# Substitutions in a nanobody against a NodT family efflux protein

The target is a NodT family efflux transporter outer membrane factor lipoprotein from Bacteroidota.

Target sequence, possibly a single domain: MNWQKAQDRVYVQAVDQANENFRIVKDKYDNGVADTDDLLEADVQQLQSRINLAIGKANTVEKYYDLLLTNGEINQK

Starting nanobody, numbered sequentially along the chain: QVQLVESGGGLVQAGGSLRLSCAASGFSVSLAGLAWYRQAPGKEREWVAAIFSITGSTKYADSVKGRFTISRDNAKNTVYLQMNSLKPEDTAVYYCYVAGLNRYWGQGTQVTVSA

Predicted complex (target, then binder):
Amino acid sequence: MNWQKAQDRVYVQAVDQANENFRIVKDKYDNGVADTDDLLEADVQQLQSRINLAIGKANTVEKYYDLLLTNGEINQK
Amino acid sequence: QVQLVESGGGLVQAGGSLRLSCAASGFSVSLAGLAWYRQAPGKEREWVAAIFSITGSTKYADSVKGRFTISRDNAKNTVYLQMNSLKPEDTAVYYCYVAGLNRYWGQGTQVTVSA
Repeated sequence: MNWQKAQDRVYVQAVDQANENFRIVKDKYDNGVADTDDLLEADVQQLQSRINLAIGKANTVEKYYDLLLTNGEINQK
Repeated sequence: QVQLVESGGGLVQAGGSLRLSCAASGFSVSLAGLAWYRQAPGKEREWVAAIFSITGSTKYADSVKGRFTISRDNAKNTVYLQMNSLKPEDTAVYYCYVAGLNRYWGQGTQVTVSA
């Protein structure tokens, strides 16, 4: 369970990095330094990082229930 | 594998309308940033319109604002470019584009606007 929580923190950090990158690219776009393709790529990276985090959270919950089932805790209830 | 297939181009008189389609496979258009680009003979490829993945918001080049509309149909996995009030300067090959780590282009569809 601790290694899954550490992996979820990696996904949160990736979301934060993608959000910061979008902010930087948006500033460059507004100043004429970046083009629309750069902004589209930053947008897609934000979406992908959010999807990865959501999948990671679902896997953490699934592995928790798998652990309870393996130890017989769900069956006792 | 990602594929983009454009269709709907043709010859039209100035003031006319065309609707371009970009059928996508290998990914969902609802989870992607998509754009239309065009390339006139002897010119560099230029951006025309975009639809952003998270917000679904749209952006347009100044030369086409108010005349062109980008949209997507998630059920058909297809992106559209509705082109109204066409002008001879809109004559170009139009390309569908998906943004990401691997950039993908369609084969292009020719639009010719006669005076």

All structures and outcomes described here are computed predictions, not experimental measurements.

1. The first design places two positive charges in the binder, Gly33Lys in CDR1 and Ser53Arg in CDR2. Its parent, the starting nanobody, has no reliable pose on the target, so the original residues have no assignable contacts. The pair makes predicted binding worse, and the pose stays unresolved.

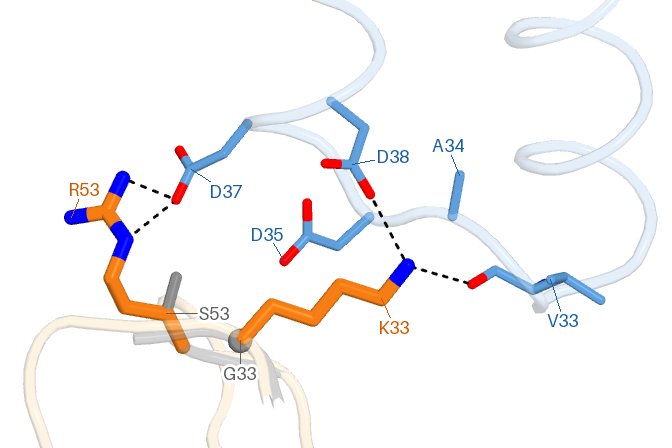
Gly33Lys and Ser53Arg near target Asp35, Asp37 and Asp38, with the parent overlaid on the new pose, old side chains gray, new ones orange and target residues blue. Only one of the repeated predictions is pictured each time, with dashes for its possible hydrogen bonds; only those that persist from model to model count as bonds in the text.

2. The binder is altered by Ile54Val, which shortens a CDR2 side chain, and Gly100Tyr, which adds a ring to CDR3. Its modelled grip loosens. No dependable contacts emerge to explain why.

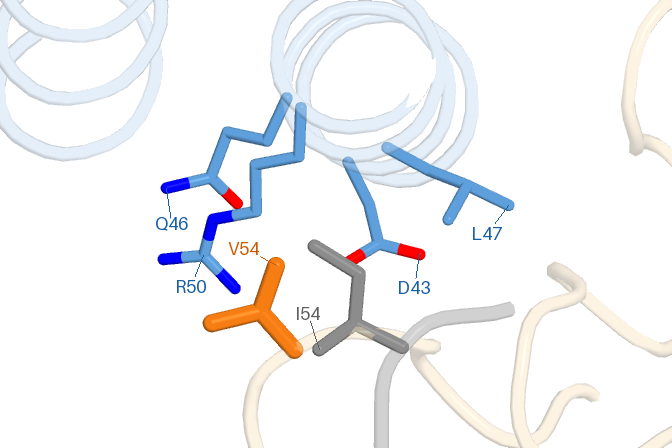
Ile54Val near target Asp43, Gln46, Leu47 and Arg50.

3. Gly33Leu and Leu34Val redistribute hydrophobic bulk in CDR1, while Arg103Ser removes a CDR3 charge. With all three present, the binder's hold is expected to loosen. Its placement remains uncertain, and the three effects cannot be separated.

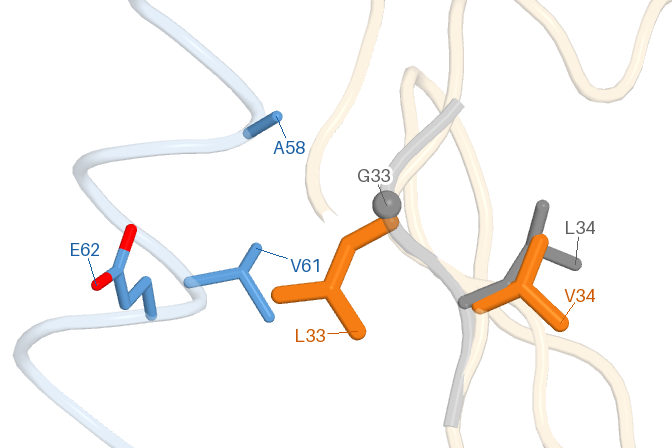
Gly33Leu and Leu34Val near target Ala58, Val61 and Glu62, with the parent overlaid.

4. A design carrying Ala99Ile and Arg103Gly, both in CDR3, is built from the parent. It is predicted to be the weaker binder and has no settled pose. Like design 3, it gives up Arg103, which may contribute.

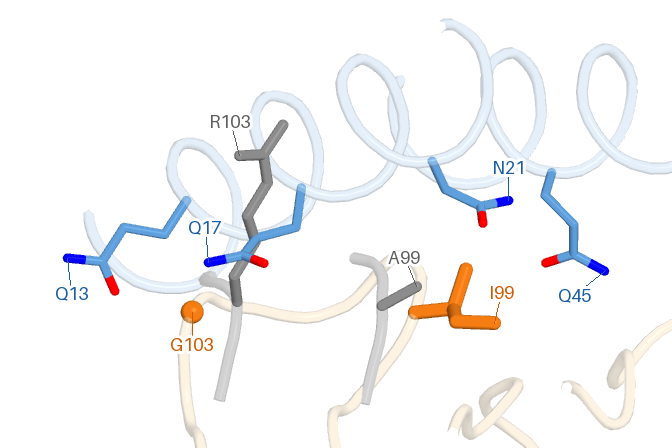
Ala99Ile and Arg103Gly near target Gln13, Gln17, Asn21 and Gln45, with the parent overlaid.

5. Leu34Met and Ala35Asp change the end of CDR1. They make computed binding worse, and the interface remains undefined. Position 35 often faces inward in nanobodies, so a charge there may be hard to accommodate.

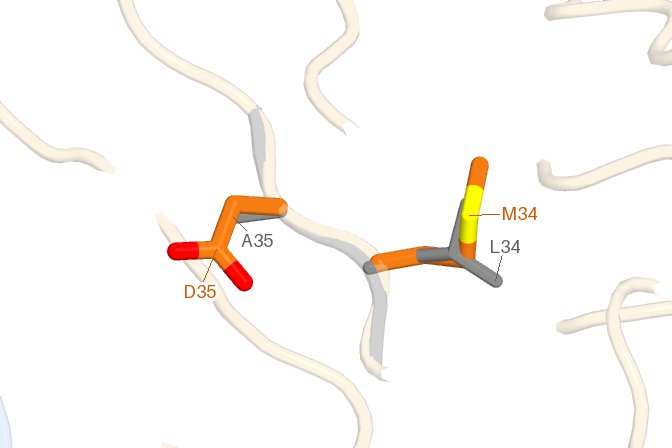
Leu34Met and Ala35Asp, with the parent overlaid and no target residue near enough to draw.

6. The binder receives Leu31Ile in CDR1 and Tyr97His in CDR3, moving a side-chain branch and shrinking a ring. Its predicted grip weakens, with no trustworthy pose to suggest a cause.

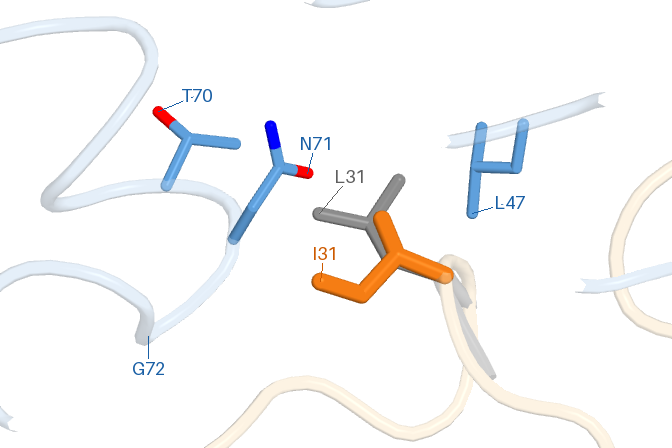
Leu31Ile near target Leu47, Thr70 and Asn71, with the parent overlaid.

7. Ser53Arg adds a long, charged side chain to CDR2, and Tyr97Gly strips a ring from the base of CDR3. With both present, the hold is expected to slacken. The binder again finds no definite site.

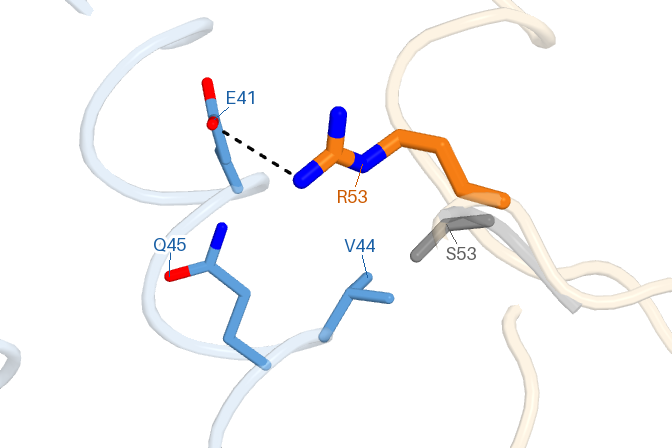
Ser53Arg near target Glu41, Val44 and Gln45, with the parent overlaid.

8. Ala32Asn and Gly33Tyr put an amide and an aromatic ring at two small CDR1 positions. This design is modelled as a weaker binder than the parent, and its contacts cannot be assigned.

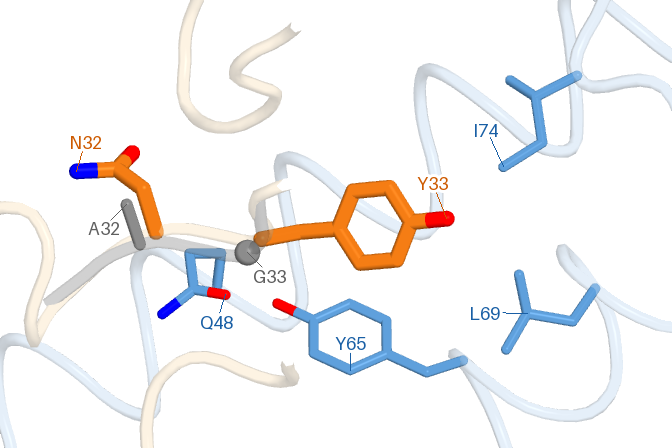
Ala32Asn and Gly33Tyr near target Gln48, Tyr65 and Leu69, with the parent overlaid.

9. Ala32Ile and Gly33Pro give the same positions nonpolar side chains. They make predicted binding worse. Proline may restrict the loop unfavorably, but the pose is too uncertain to tell.

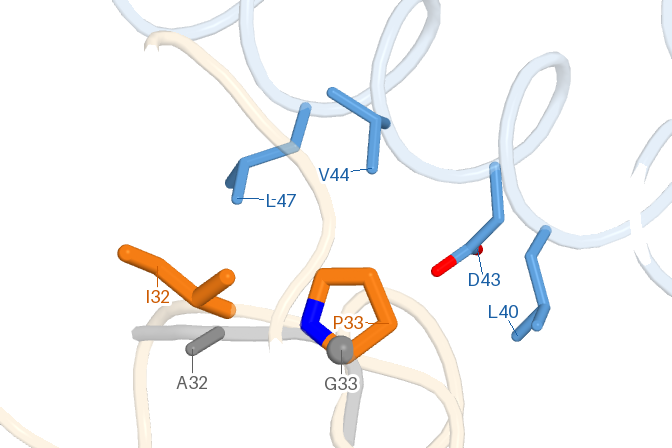
Ala32Ile and Gly33Pro near target Leu40, Asp43 and Val44, with the parent overlaid.

10. The parent, still the starting nanobody, is altered by Phe52Leu and Ser53Asn in CDR2 and Arg103Ser in CDR3. Its computed grip loosens. Losing a ring or a charge could matter, although no clear interface supports either reading.

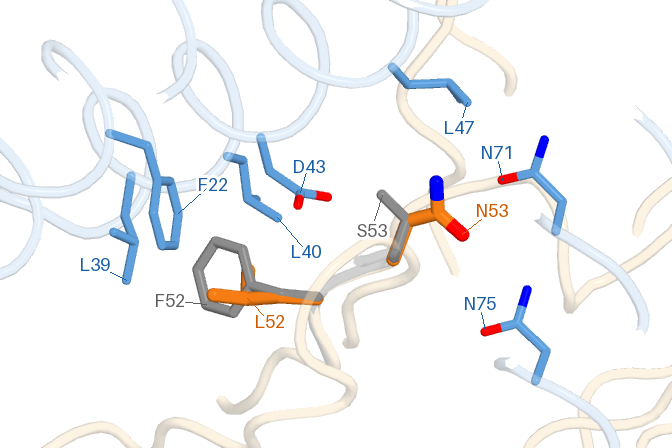
Phe52Leu and Ser53Asn near target Leu39, Leu40 and Asp43, with the parent overlaid.

11. Gly33Leu in CDR1 is paired with Ile54Tyr in CDR2. With both present, the hold is predicted to tighten, and this design becomes the parent. It adopts a defined pose on a helical surface, with Leu33 against target Leu40, Asp43 and Val44, and Tyr54 against target Arg50. Leucine plausibly covers a hydrophobic patch that glycine cannot reach. Gly33Leu also appears in the unsuccessful design 3, however, so any benefit seems to depend on the accompanying substitutions.

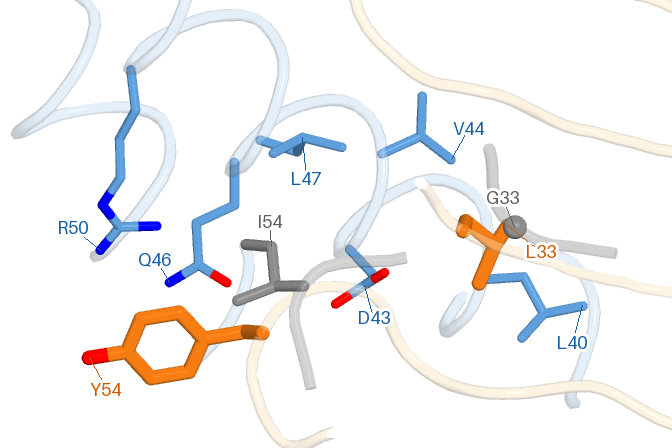
Gly33Leu and Ile54Tyr near target Leu40, Asp43, Val44 and Arg50.

12. Leu34Val in CDR1, Thr55Asp in CDR2 and Leu101Phe in CDR3 are built into the new parent. Leu34 and Thr55 have no consistent target contact, whereas Leu101 touches target Ile51 and hydrogen-bonds through its backbone to target Gln48. The design is predicted to be a much stronger binder and is carried forward. Phe101 loses that bond but spans target Ile51 and Ile55, while Val34 and Asp55 still make no steady contact. Tyr54 now lies against target Phe22 and Lys26 and gains a backbone hydrogen bond to target Asp43. Binder Tyr37 loses its hydrogen bond to target Asp37, and Ser53 loses one to target Asp43 along with its contact with target Leu47. Broader nonpolar packing probably outweighs these losses, though no single substitution can be credited.

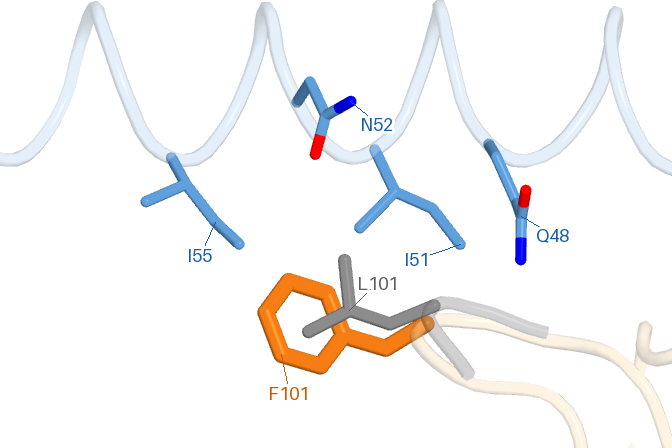
Leu101Phe near target Gln48, Ile51, Asn52 and Ile55.

13. Leu31Phe changes a CDR1 residue that grazes target Leu47, and Phe101Arg replaces the ring on target Ile51 and Ile55. Together they make modelled binding better, and the design becomes the parent. Phe31 still only grazes Leu47. Arg101 keeps both isoleucine contacts and restores the backbone hydrogen bond to target Gln48. Its long aliphatic stem may supply the packing while allowing a better backbone position, although a contribution from Phe31 is not excluded.

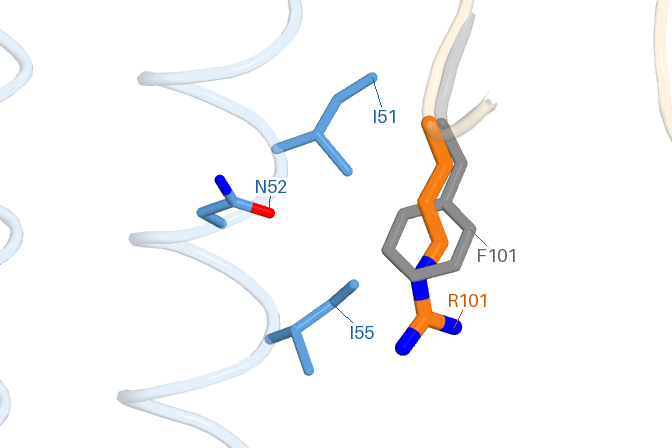
Phe101Arg near target Ile51, Asn52 and Ile55.

14. The binder is altered by Phe31Tyr, Lys59Ile and Tyr97Trp. In the parent, Lys59 of CDR2 rests on target Tyr29 and Leu39, while Phe31 only brushes target Leu47 and Tyr97 lightly meets target Leu40 and Val44. The predicted grip loosens greatly, and the defined pose disappears. Branched isoleucine may lack the reach of lysine, or tryptophan may crowd the interface.

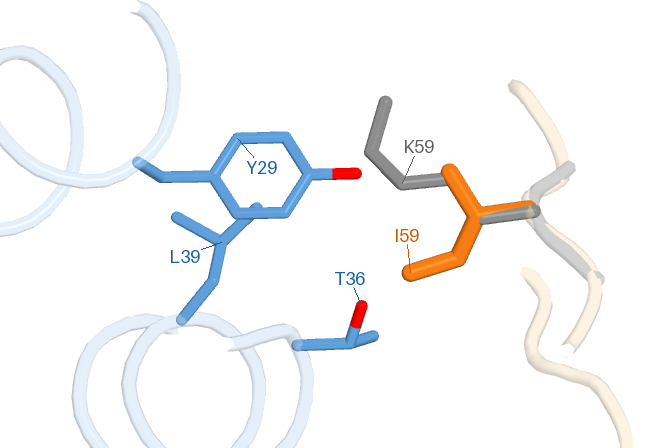
Lys59Ile, laid onto the parent's pose, near target Tyr29, Thr36 and Leu39.

15. Ser53Arg and Tyr54Glu replace two CDR2 residues that form backbone hydrogen bonds to target Asp43. Tyr54 also lies against target Phe22, Lys26 and Asp43. With both substitutions present, the hold is expected to weaken sharply. No reliable pose remains. Glutamate removes the ring and may be repelled by Asp43, though Arg53, also present in unsuccessful designs 1 and 7, could share responsibility.

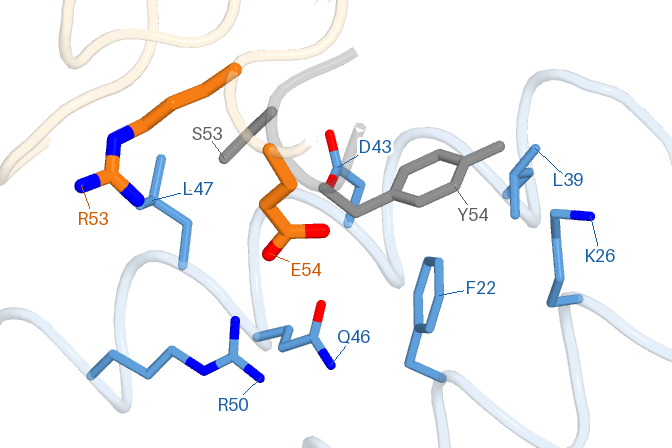
Ser53Arg and Tyr54Glu, laid onto the parent's pose, near target Phe22, Lys26 and Asp43.

16. A design with Tyr54Asn, Gly100Tyr and Arg103Lys is built from the same parent. There, Tyr54 covers target Phe22 and Lys26, Gly100 forms a backbone hydrogen bond to target Gln48, and Arg103 makes a salt bridge with target Glu41 while touching target Val44. The design is computed to be a far weaker binder. Asn54 keeps the backbone bond to target Asp43 and adds hydrogen bonds to Asp43 and Gln46, but the ring's packing is gone. Tyr100 trades the Gln48 bond for contact with target Ile51, and Lys103 keeps the salt bridge without touching Val44. Binder Tyr37 regains its bond to target Asp37, and binder Trp47 meets target Leu40. These additions apparently cannot replace the lost packing and backbone bond.

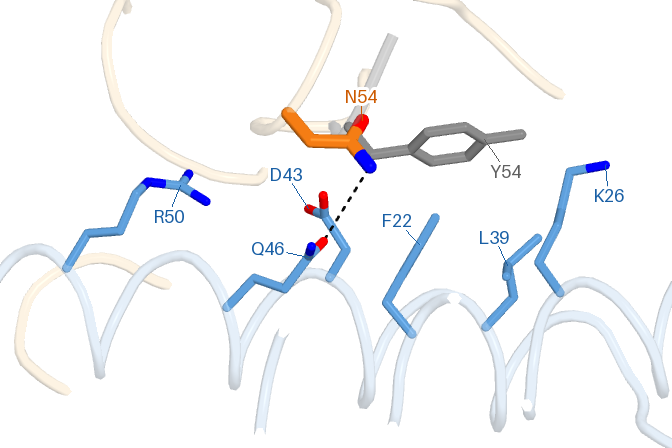
Tyr54Asn near target Phe22, Lys26, Asp43 and Gln46.

17. Ser53Pro and Tyr54Asp change the CDR2 pair bonded to target Asp43, and Asn102Glu changes a CDR3 residue in marginal contact with target Gln48. They make predicted binding much worse, and the binder can no longer be placed with confidence. Proline has no backbone NH and may distort the loop, while the two new carboxylates may be repelled by a face bearing target Glu41 and Asp43.

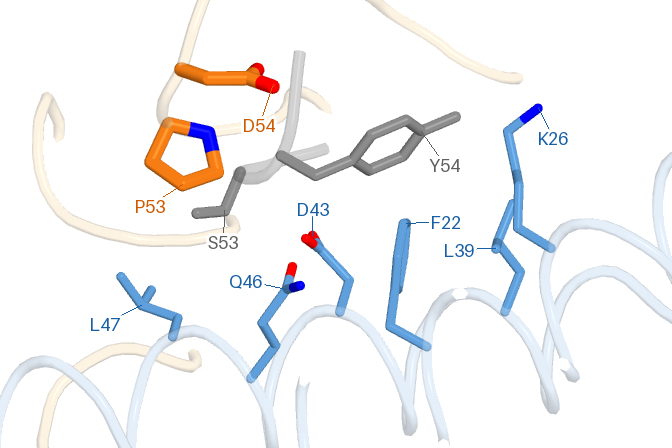
Ser53Pro and Tyr54Asp, laid onto the parent's pose, near target Phe22, Lys26 and Asp43.

Design 13 is the best overall, carrying Leu31Phe, Gly33Leu, Leu34Val, Ile54Tyr, Thr55Asp and Leu101Arg. It is predicted to bind far better than the starting nanobody, with moderate confidence in the modelled interface.

Final sequence: QVQLVESGGGLVQAGGSLRLSCAASGFSVSFALVAWYRQAPGKEREWVAAIFSYDGSTKYADSVKGRFTISRDNAKNTVYLQMNSLKPEDTAVYYCYVAGRNRYWGQGTQVTVSA

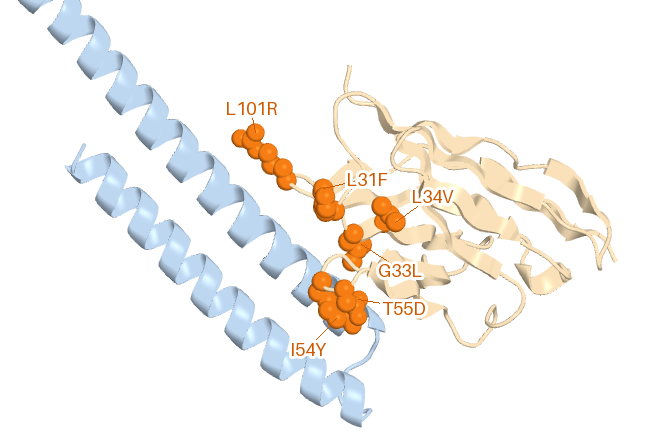
The final complex, with the target pale blue, the binder pale orange and side chains that differ from the start as orange spheres.

The predictions favor a binder that covers the nonpolar patches of the target's helices and meets the intervening polar residues with backbone hydrogen bonds and a salt bridge. At the center they favor hydrophobic side chains: binder Leu33, Phe52, Ala99 and framework Trp47 together cover target Thr36, Leu39, Leu40, Asp43 and Val44. An aromatic ring at binder position 54 suits target Phe22 and Lys26. Backbone bonds link binder Ser53 and Tyr54 to target Asp43, and binder Gly100 and Arg101 to target Gln48. Long basic side chains also supply packing, with Lys59 on target Tyr29 and Leu39, Arg101 on target Ile51 and Ile55, and Arg103 on target Val44 while paired with Glu41.

The predictions disfavor acidic or small polar residues at binder position 54, arginine or proline at 53, tyrosine at 100, and shorter side chains at 59 or 103. Each of these appears only alongside other substitutions, so the individual cautions remain inferences.